# Antibody substitutions against a polymerase nucleotidyl transferase domain-containing protein

The target is a polymerase nucleotidyl transferase domain-containing protein from the TACK group: MLRKSSSSVKIYYPKHDLAEVVEELGKAMQTLSKELGIEKVTLFGSYAKNRYTVSSDIDILVVYDEKVCDEDKVYKAIRKRVKLSRLEPHLITKTEYSRVRGSRWIRTIEKEGIIIFNKT

The starting Fv, with VH and VL each numbered sequentially, is: VH: QVQLVQSGAEVKKPGASVKVSCKASGYTFPMYEIHWVRQAPGQGLEWMGRILFIFGITKYAPRLQDRVTMTRDTSTSTVYMELSSLRSEDTAVYYCARLPDFSQGYWGQGTTVTVSS VL: DVVMTQSPLSLPVTLGQPASISCKSSQSDVFNEEVQSLNWFQQRPGQSPRRLIYWGSKRDSGVPDRFSGSGSGTDFTLKISRVEAEDVGVYYCMQLMVTPPTFGQGTRLEIK

Predicted starting complex, target first:
């Protein structure tokens, strides 16, 4: 959803700023994490680097315990609870995450991302 | 913008394998799912599976899981779909697609695979 | 698997008239009021599919406002308020709520 100015010139702003995104995701994970087996949530991409535009996705990496919940249920619960426009959850099991953690892409997410929630 | 460009048409004999590529460009650091969907001549769309590009993690349609393999090469932003033990029924146009929940969706141009003896 | 059933399968329409396509889920607990990952695609003759509608009712970027989606529960509808010549093609619904994702059989829209 785009914010518009009242002027004759259309100026488009992102619906959510970074502070709002971090706060809303944090609140959501506080209520959802135990029920869904969520172990870690990291905001990454344009939002985490504070370079987002009106067309930018809000990308989160969600690590969950497959012994507690399945992917479809975790996805549905996040979508029901988190009302952020352009949210894109990327789901990975705890086991899968451990297998890919050494990869260049995960190292980049860990370096550039903002940890929203961590079980420990 | 994101673009999905697929490899060219293939003609195969029954029993062979085919590997179709799908190259993504646009974002400098996109985290995305790539779906593979096929369409037999004159037929509808059939979901084959998806791969989480960054992680290489896959889910496959149960009817194809014994014959389909999806991989990726992060250095070239390319996803591959390989279908083995080809049958005439596998003759189709194969599409890759990005179908995010709230941002714009994209489809590749399609790759025609013809399986004939 | 969740079966998505479209009706009609063939839809001849006079230019400038409205068109309506139905898509029904075989299972009642797939969607709810707040979680409706139901997509609509248009495939013009000889082209790749193009997403028109996501989340049941939201238009994808660049889609004309004559296209609208509605519905909930098991019943979803794609409407075209005034059909144009460029709208000829096959329309598919797709649920992306549960694995495996599934498509409807398609609805062929033609100008009569």
């Amino acid at each position: 959803m785009l914010r518009k100015s009242s002027s004759s010139v259309k100026i488009y702003y992102p619906k959510h700023d970074l502070a709002e995104v971090v706060e809303e995701l944090g609140k959501a994970m506080q209520t959802l994490s135990k029920e869904l087996g969520i172990e870690k949530v990291t905001l990454f991409g344009s939002y985490a680097k504070n370079r987002y535009t009106v067309s930018s996705d809000i990308d989160i990496l969600v690590v969950y315990d497959e012994k507690v919940c399945d992917e479809d249920k975790v996805y549905k619960a996040i979508r029901k609870r988190v009302k952020l426009s352009r949210l894109e959850p990327h789901l990975i099991t705890k086991t899968e995450y451990s297998r890919v953690r050494g990869s260049r892409w995960i190292r980049t997410i860990e370096k550039e991302g903002i940890i929203i929630f961590n079980k420990t | 913008q994101v673009q999905l460009v697929q490899s060219g048409a293939e003609v195969k004999k029954p029993g062979a394998s085919v590997k179709v590529s799908c190259k993504a460009s646009g974002y400098t650091f996109p985290m995305y799912e790539i779906h593979w969907v096929r369409q037999a001549p004159g037929q509808g769309l059939e979901w084959m599976g998806r791969i989480l590009f960054i992680f290489g993690i896959t889910k496959y349609a149960p009817r194809l899981q014994d014959r389909v393999t999806m991989t990726r090469d992060t250095s070239t932003s390319t996803v591959y779909m390989e279908l083995s033990s080809l049958r005439s029924e596998d003759t189709a146009v194969y599409y890759c697609a990005r179908l995010p929940d709230f941002s714009q969706g994209y489809w590749g141009q399609g790759t025609t695979v013809t399986v004939s003896s | 698997d969740v079966v998505m059933t479209q009706s009609p399968l063939s839809l001849p329409v006079t230019l400038g008239q409205p068109a309506s396509i139905s898509c029904k889920s075989s299972q009642s607990d797939v969607f709810n009021e707040e979680v409706q990952s139901l997509n609509w695609f248009q495939q013009r003759p000889g082209q790749s599919p193009r997403r028109l509608i996501y989340w049941g009712s939201k238009r994808d970027s660049g889609v004309p406002d004559r296209f609208s989606g509605s519905g909930s529960g098991t019943d979803f509808t794609l409407k075209i308020s005034r059909v144009e010549a460029e709208d000829v093609g096959v329309y598919y619904c797709m649920q992306l709520m549960v694995t495996p994702p599934t498509f409807g059989q398609g609805t062929r829209l033609e100008i009569k």

All structures and binding effects described here come from computation rather than measurement.

(1) The VL Asp29Leu variant is predicted to be a far stronger binder than the starting baseline, and replaces it. In CDR-L1, the aspartate only grazes target Lys76, and leucine makes no lasting contact. Nearby VL Phe31, however, now rests against target Tyr75, Lys76 and Arg79, while VL Val35 leaves target Arg79 and Lys80. The benefit is probably indirect, arising from a rearranged loop.

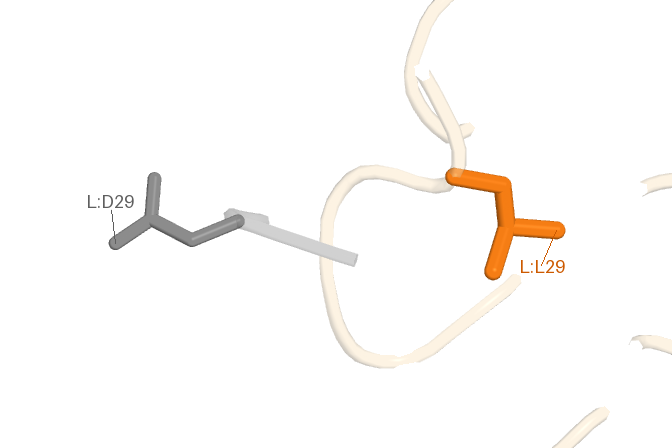
VL Asp29Leu, with the old binder overlaid on the new pose, shows the old side chain in gray and the new in orange, with no target residue (otherwise blue) close enough to draw. Each close-up shows one of several predicted models, with close polar atoms joined by dashes; the text follows the consensus of the predictions, so the two can differ.

(2) The variant with VH Phe55Val and VL Val98Ile looks like a far worse binder than the baseline in the prediction, and is set aside. In CDR-H2, phenylalanine reaches target Val100 and Ile106, whereas valine reaches only Ile106. VH Phe29 also loses target Phe44 and Trp105. Either residue at VL 98 merely brushes target Asp72, so reduced hydrophobic packing is the likelier cause, although the substitutions are not separated.

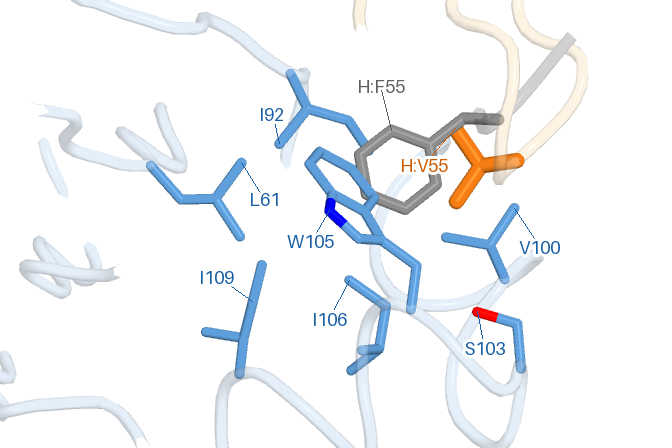
VH Phe55Val is shown with target Leu61, Ile92, Val100, Trp105 and Ile106.

(3) Swapped into the baseline, VH Ile57Trp severely impairs predicted binding and is not kept. Tryptophan preserves this CDR-H2 position's contacts with target Ile92 and Glu96 and adds target Val100. The contacts do not explain the loss, though the bulky indole may be difficult to accommodate.

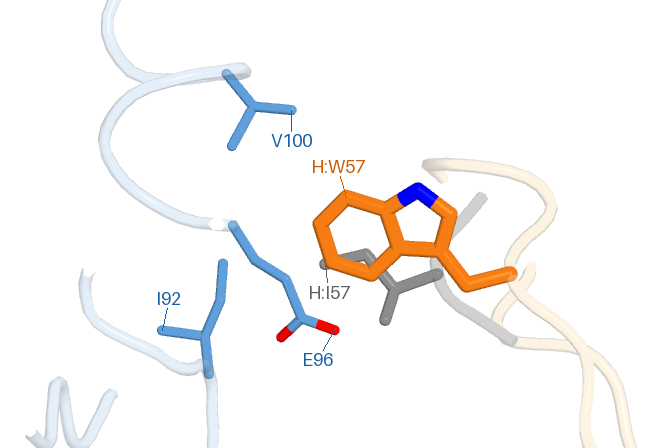
VH Ile57Trp is shown with target Ile92, Glu96 and Val100.

(4) With VH Asp101Gly and Phe102Asn, modelled binding rises, and both CDR-H3 substitutions enter the baseline. Glycine gives up a hydrogen bond to target Tyr75 and a salt bridge to target Arg79, but removes a negative charge beside target Glu88. Asparagine lies against target Arg86, as phenylalanine does, and adds hydrogen bonds to the target's Glu88 and the backbone of its Arg86 and Leu87. Relief of repulsion, the new bonds, or both may account for the gain.

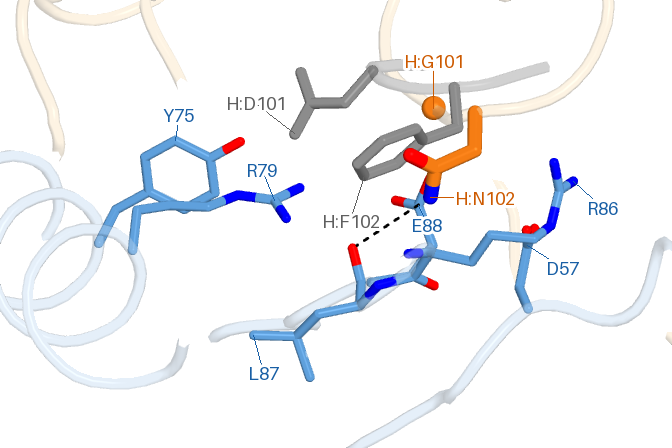
VH Asp101Gly and Phe102Asn are shown with target Tyr75, Arg79, Arg86, Leu87 and Glu88.

(5) Next to the baseline, the variant with VH Pro30Leu and VL Val98Ala is predicted to bind worse, and is dropped. Leucine keeps proline's contact with target Trp105, and VL 98 still only skims target Asp72. The neighbouring VH Phe29 loses target Phe44 and Trp105, so the rigid proline may help shape CDR-H1, though its effect is not isolated.

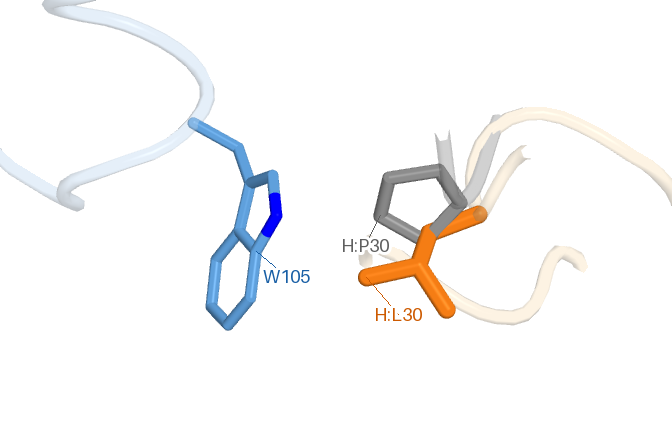
VH Pro30Leu is shown with target Trp105.

(6) For predicted binding, VL Ser37Gly is essentially neutral, and serine stays. Neither residue makes a persistent target contact from this CDR-L1 position, consistent with a hydroxyl that contributes little to the interface.

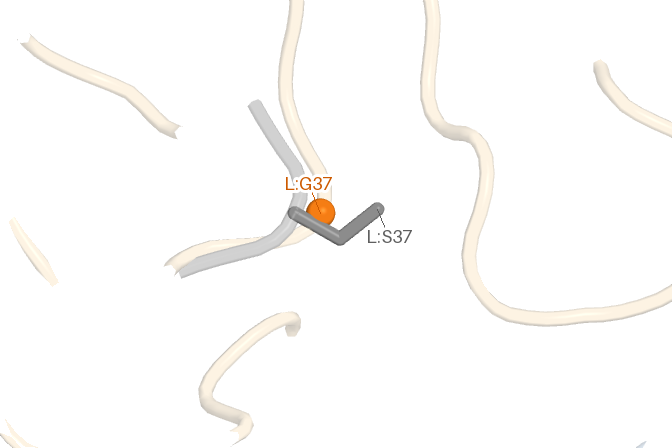
VL Ser37Gly is shown with no target residue close enough to draw.

(7) The variant with VH Arg50Ala and Asn102His is computed to be a far weaker binder than the baseline, which stands. Alanine removes the CDR-H2 salt bridge to target Glu71. Histidine loses asparagine's hydrogen bonds and its packing against target Arg86, making only glancing contact with target Asp57 and Glu88. Either loss could be responsible.

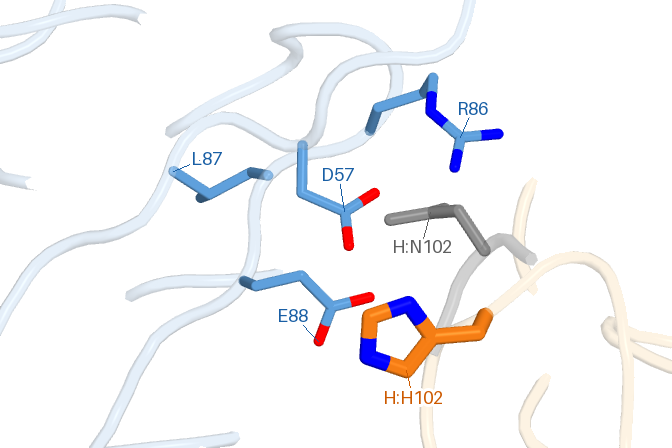
VH Asn102His is shown with target Asp57, Arg86, Leu87 and Glu88.

(8) As modelled, the VH Asn102Val variant looks like neither a better nor a worse binder than the baseline, so asparagine remains. Valine cannot form side-chain hydrogen bonds, yet retains the packing against target Arg86 and the backbone bond to target Glu88, which VH Gly101 now also bonds. Asparagine's polar group therefore appears dispensable when these contacts are present.

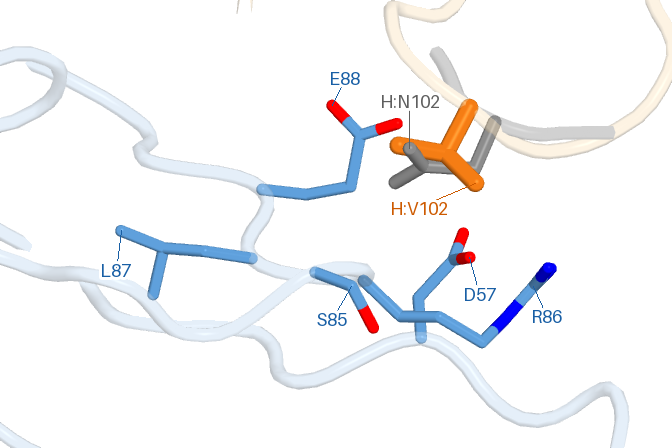
VH Asn102Val is shown with target Asp57, Ser85, Arg86, Leu87 and Glu88.

(9) Introduced together, VH Ile57Arg and VL Phe31Val greatly impair predicted binding, and neither is retained. Arginine forms salt bridges with target Glu71 and Glu96 but abandons target Ile92. Valine keeps target Arg79 while losing target Tyr75 and Lys76. The pose also shifts, with VH Ile54 leaving target Trp105 and VH Phe55 leaving target Ile106. The new charge pairs apparently cannot repay the lost nonpolar contact.

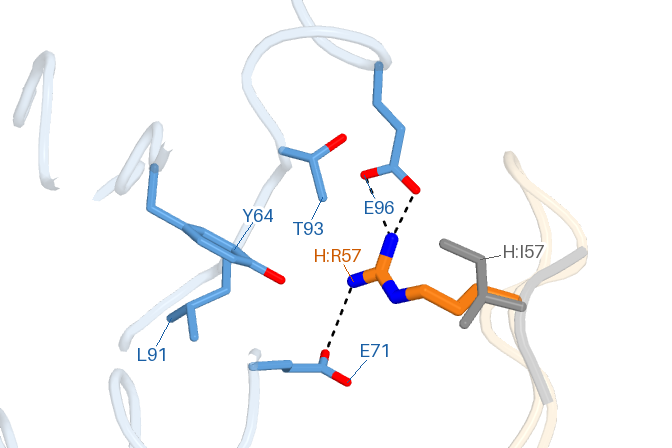
VH Ile57Arg, with the old binder overlaid on the new pose, is shown with target Tyr64, Glu71, Leu91, Thr93 and Glu96.

(10) With VH Phe29Tyr, modelled binding holds steady, and the baseline is unchanged. Both rings lie against target Phe44 and Trp105, suggesting that this aromatic patch opposite CDR-H1 tolerates a hydroxyl without rewarding it.

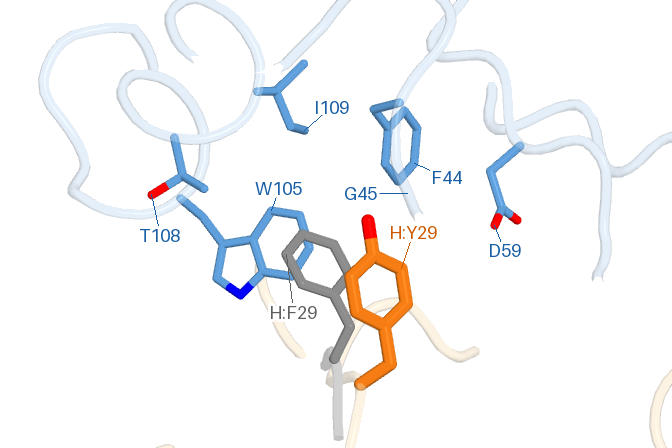
VH Phe29Tyr is shown with target Phe44, Trp105, Thr108 and Ile109.

(11) Compared with the baseline, the VL Asn32Asp variant is expected to bind far worse, and is discarded. The CDR-L1 asparagine hydrogen-bonds to the backbone of target Arg79 and leans on target Lys83. Aspartate gains a salt bridge to that lysine but cannot donate the hydrogen bond. Elsewhere, VH Phe29 loses target Phe44 and Trp105, and VH Met31 loses target His90. The amide may thus help position the Fv in a way the charge pair cannot.

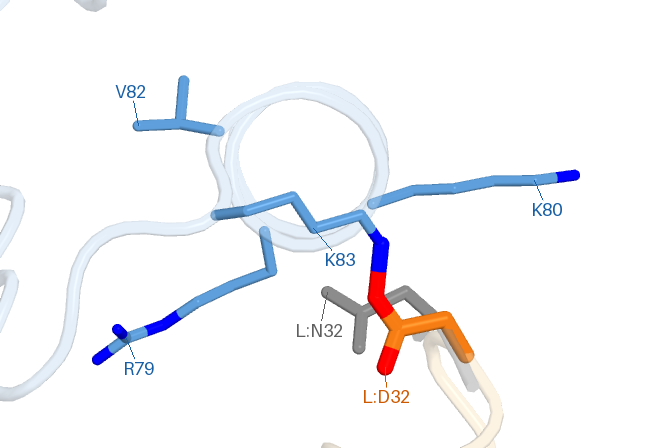
VL Asn32Asp is shown with target Arg79, Lys80, Val82 and Lys83.

(12) For predicted binding, VH Met31Gln with VL Trp55Glu is detrimental, and the pair is not adopted. The more polar glutamine keeps target Phe44 but loses target His90. In CDR-L2, glutamate replaces packing against target Arg79 with a salt bridge, and hydrogen-bonds to target Ser85 and the Arg86 backbone. The pose shifts and VH Asn102 loses its hold on target Arg86, so the added polar contacts may come at the expense of existing ones.

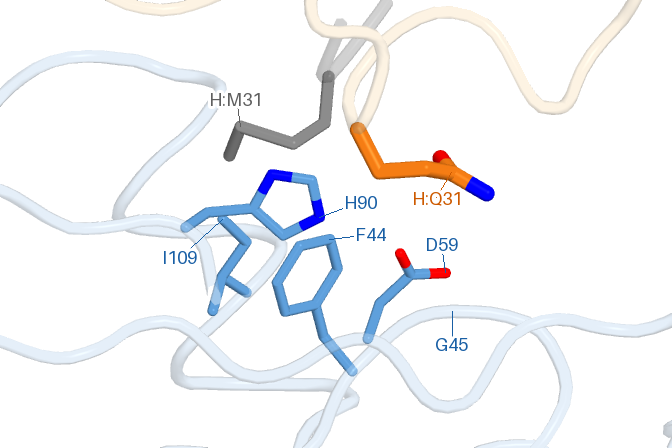
VH Met31Gln is shown with target Phe44, Gly45, Asp59, His90 and Ile109.

(13) The variant with VH Asn102Tyr and VL Trp55Phe is predicted to be a stronger binder, and becomes the baseline. Tyrosine retains the packing against target Arg86 and the backbone bond to target Glu88, without asparagine's other hydrogen bonds. Phenylalanine, smaller than tryptophan, scarcely reaches target Arg79. These contacts do not account for the gain, and neither substitution can be credited alone.

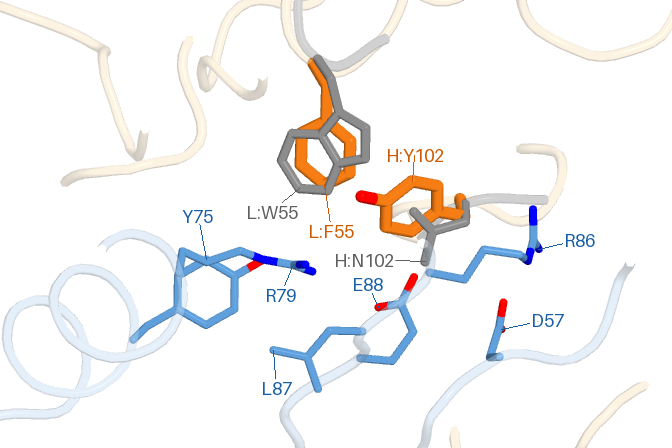
VH Asn102Tyr and VL Trp55Phe are shown with target Tyr75, Arg79, Arg86 and Glu88.

(14) The variant with VH Ile57Val and VL Phe31Glu looks like a much poorer binder than the baseline in the prediction, and is set aside. Valine preserves the contacts with target Ile92 and Glu96. Glutamate loses the ring's contacts with target Tyr75, Lys76 and Arg79, and forms no stable salt bridge despite the basic surface. Loss of the ring is the more plausible cause, though valine may contribute.

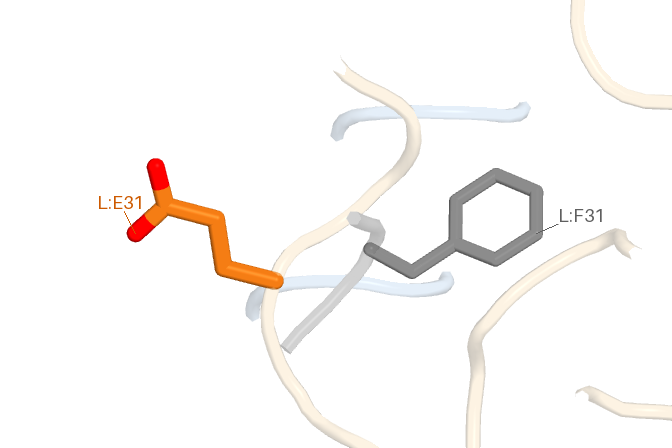
VL Phe31Glu is shown with the old binder overlaid on the new pose and no target residue close enough to draw.

(15) Placed in the baseline, VL Asn32Tyr and Met97Asn sharply impair computed binding and are not kept. Tyrosine lies against target Arg79 and Lys80 but forfeits the hydrogen bond to the target backbone and the contact with target Lys83. In CDR-L3, the shorter, polar asparagine only grazes target Asp72 and Lys76, whereas methionine rests against that lysine. Both losses may matter.

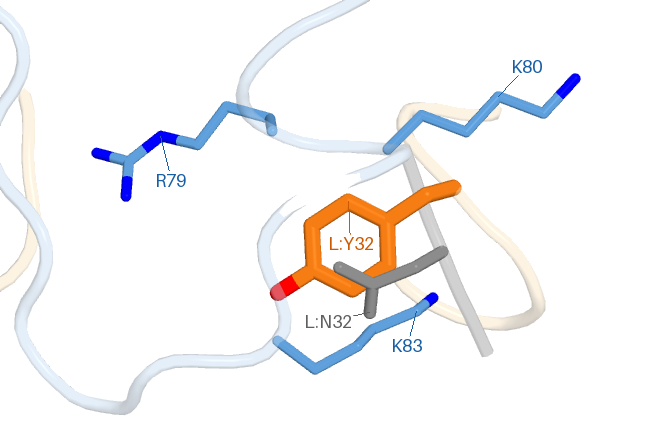
VL Asn32Tyr is shown with target Arg79, Lys80 and Lys83.

(16) With VH Gly101Arg, modelled binding drops steeply, so glycine stays. Arginine gains contact with target Tyr75, but VH Ser103 loses its hydrogen bond to target Asp57. A long side chain may distort CDR-H3, and with target Arg79 and Glu88 both nearby, a charge of either sign risks repulsion.

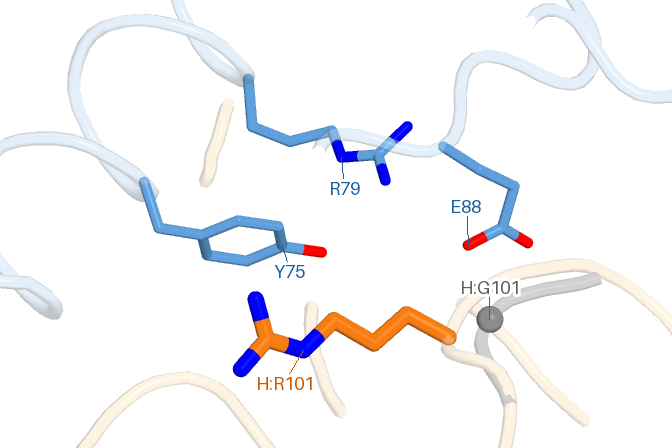
VH Gly101Arg is shown with target Tyr75, Arg79 and Glu88.

The best design is variant 13, which differs from the start by VH Asp101Gly and Phe102Tyr and by VL Asp29Leu and Trp55Phe. It is predicted to bind far better than the start, with a confidently modelled interface.

Its sequence is: VH: QVQLVQSGAEVKKPGASVKVSCKASGYTFPMYEIHWVRQAPGQGLEWMGRILFIFGITKYAPRLQDRVTMTRDTSTSTVYMELSSLRSEDTAVYYCARLPGYSQGYWGQGTTVTVSS VL: DVVMTQSPLSLPVTLGQPASISCKSSQSLVFNEEVQSLNWFQQRPGQSPRRLIYFGSKRDSGVPDRFSGSGSGTDFTLKISRVEAEDVGVYYCMQLMVTPPTFGQGTRLEIK

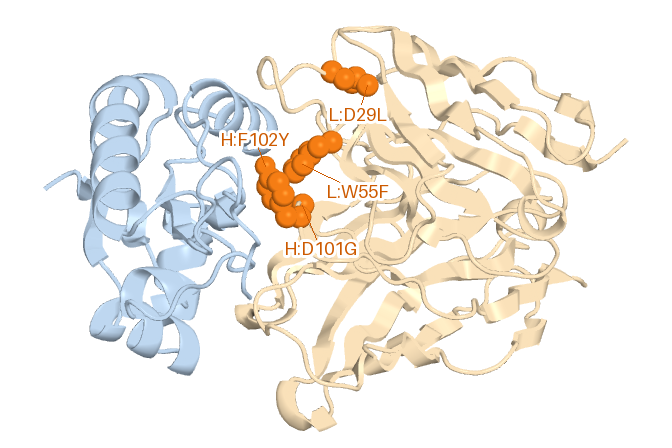
The final complex shows the target in pale blue and the binder in pale orange, with side chains that differ from the start as orange spheres.

Along the target helix bearing Tyr75, Lys76 and Arg79, the predictions favor an aromatic ring at VL 31, a hydrogen-bond-donating asparagine at VL 32, leucine over aspartate at VL 29, and possibly methionine at VL 97. The target's hydrophobic surface around Ile92, Val100 and Ile106 appears to suit VH Phe55 and the moderately sized VH Ile57. VH Pro30 and Met31 cover target Trp105, Phe44 and His90, while VH Arg50 pairs with target Glu71. In CDR-H3, the predictions favor glycine at VH 101, followed by a residue that rests against target Arg86 and bonds through its backbone to target Glu88, as asparagine, valine and tyrosine all do. Several of these preferences rest on paired substitutions and remain tentative. The predictions disfavor tryptophan at VH 57, arginine at VH 101, and salt bridges gained at the cost of nonpolar packing or a hydrogen bond to the target backbone.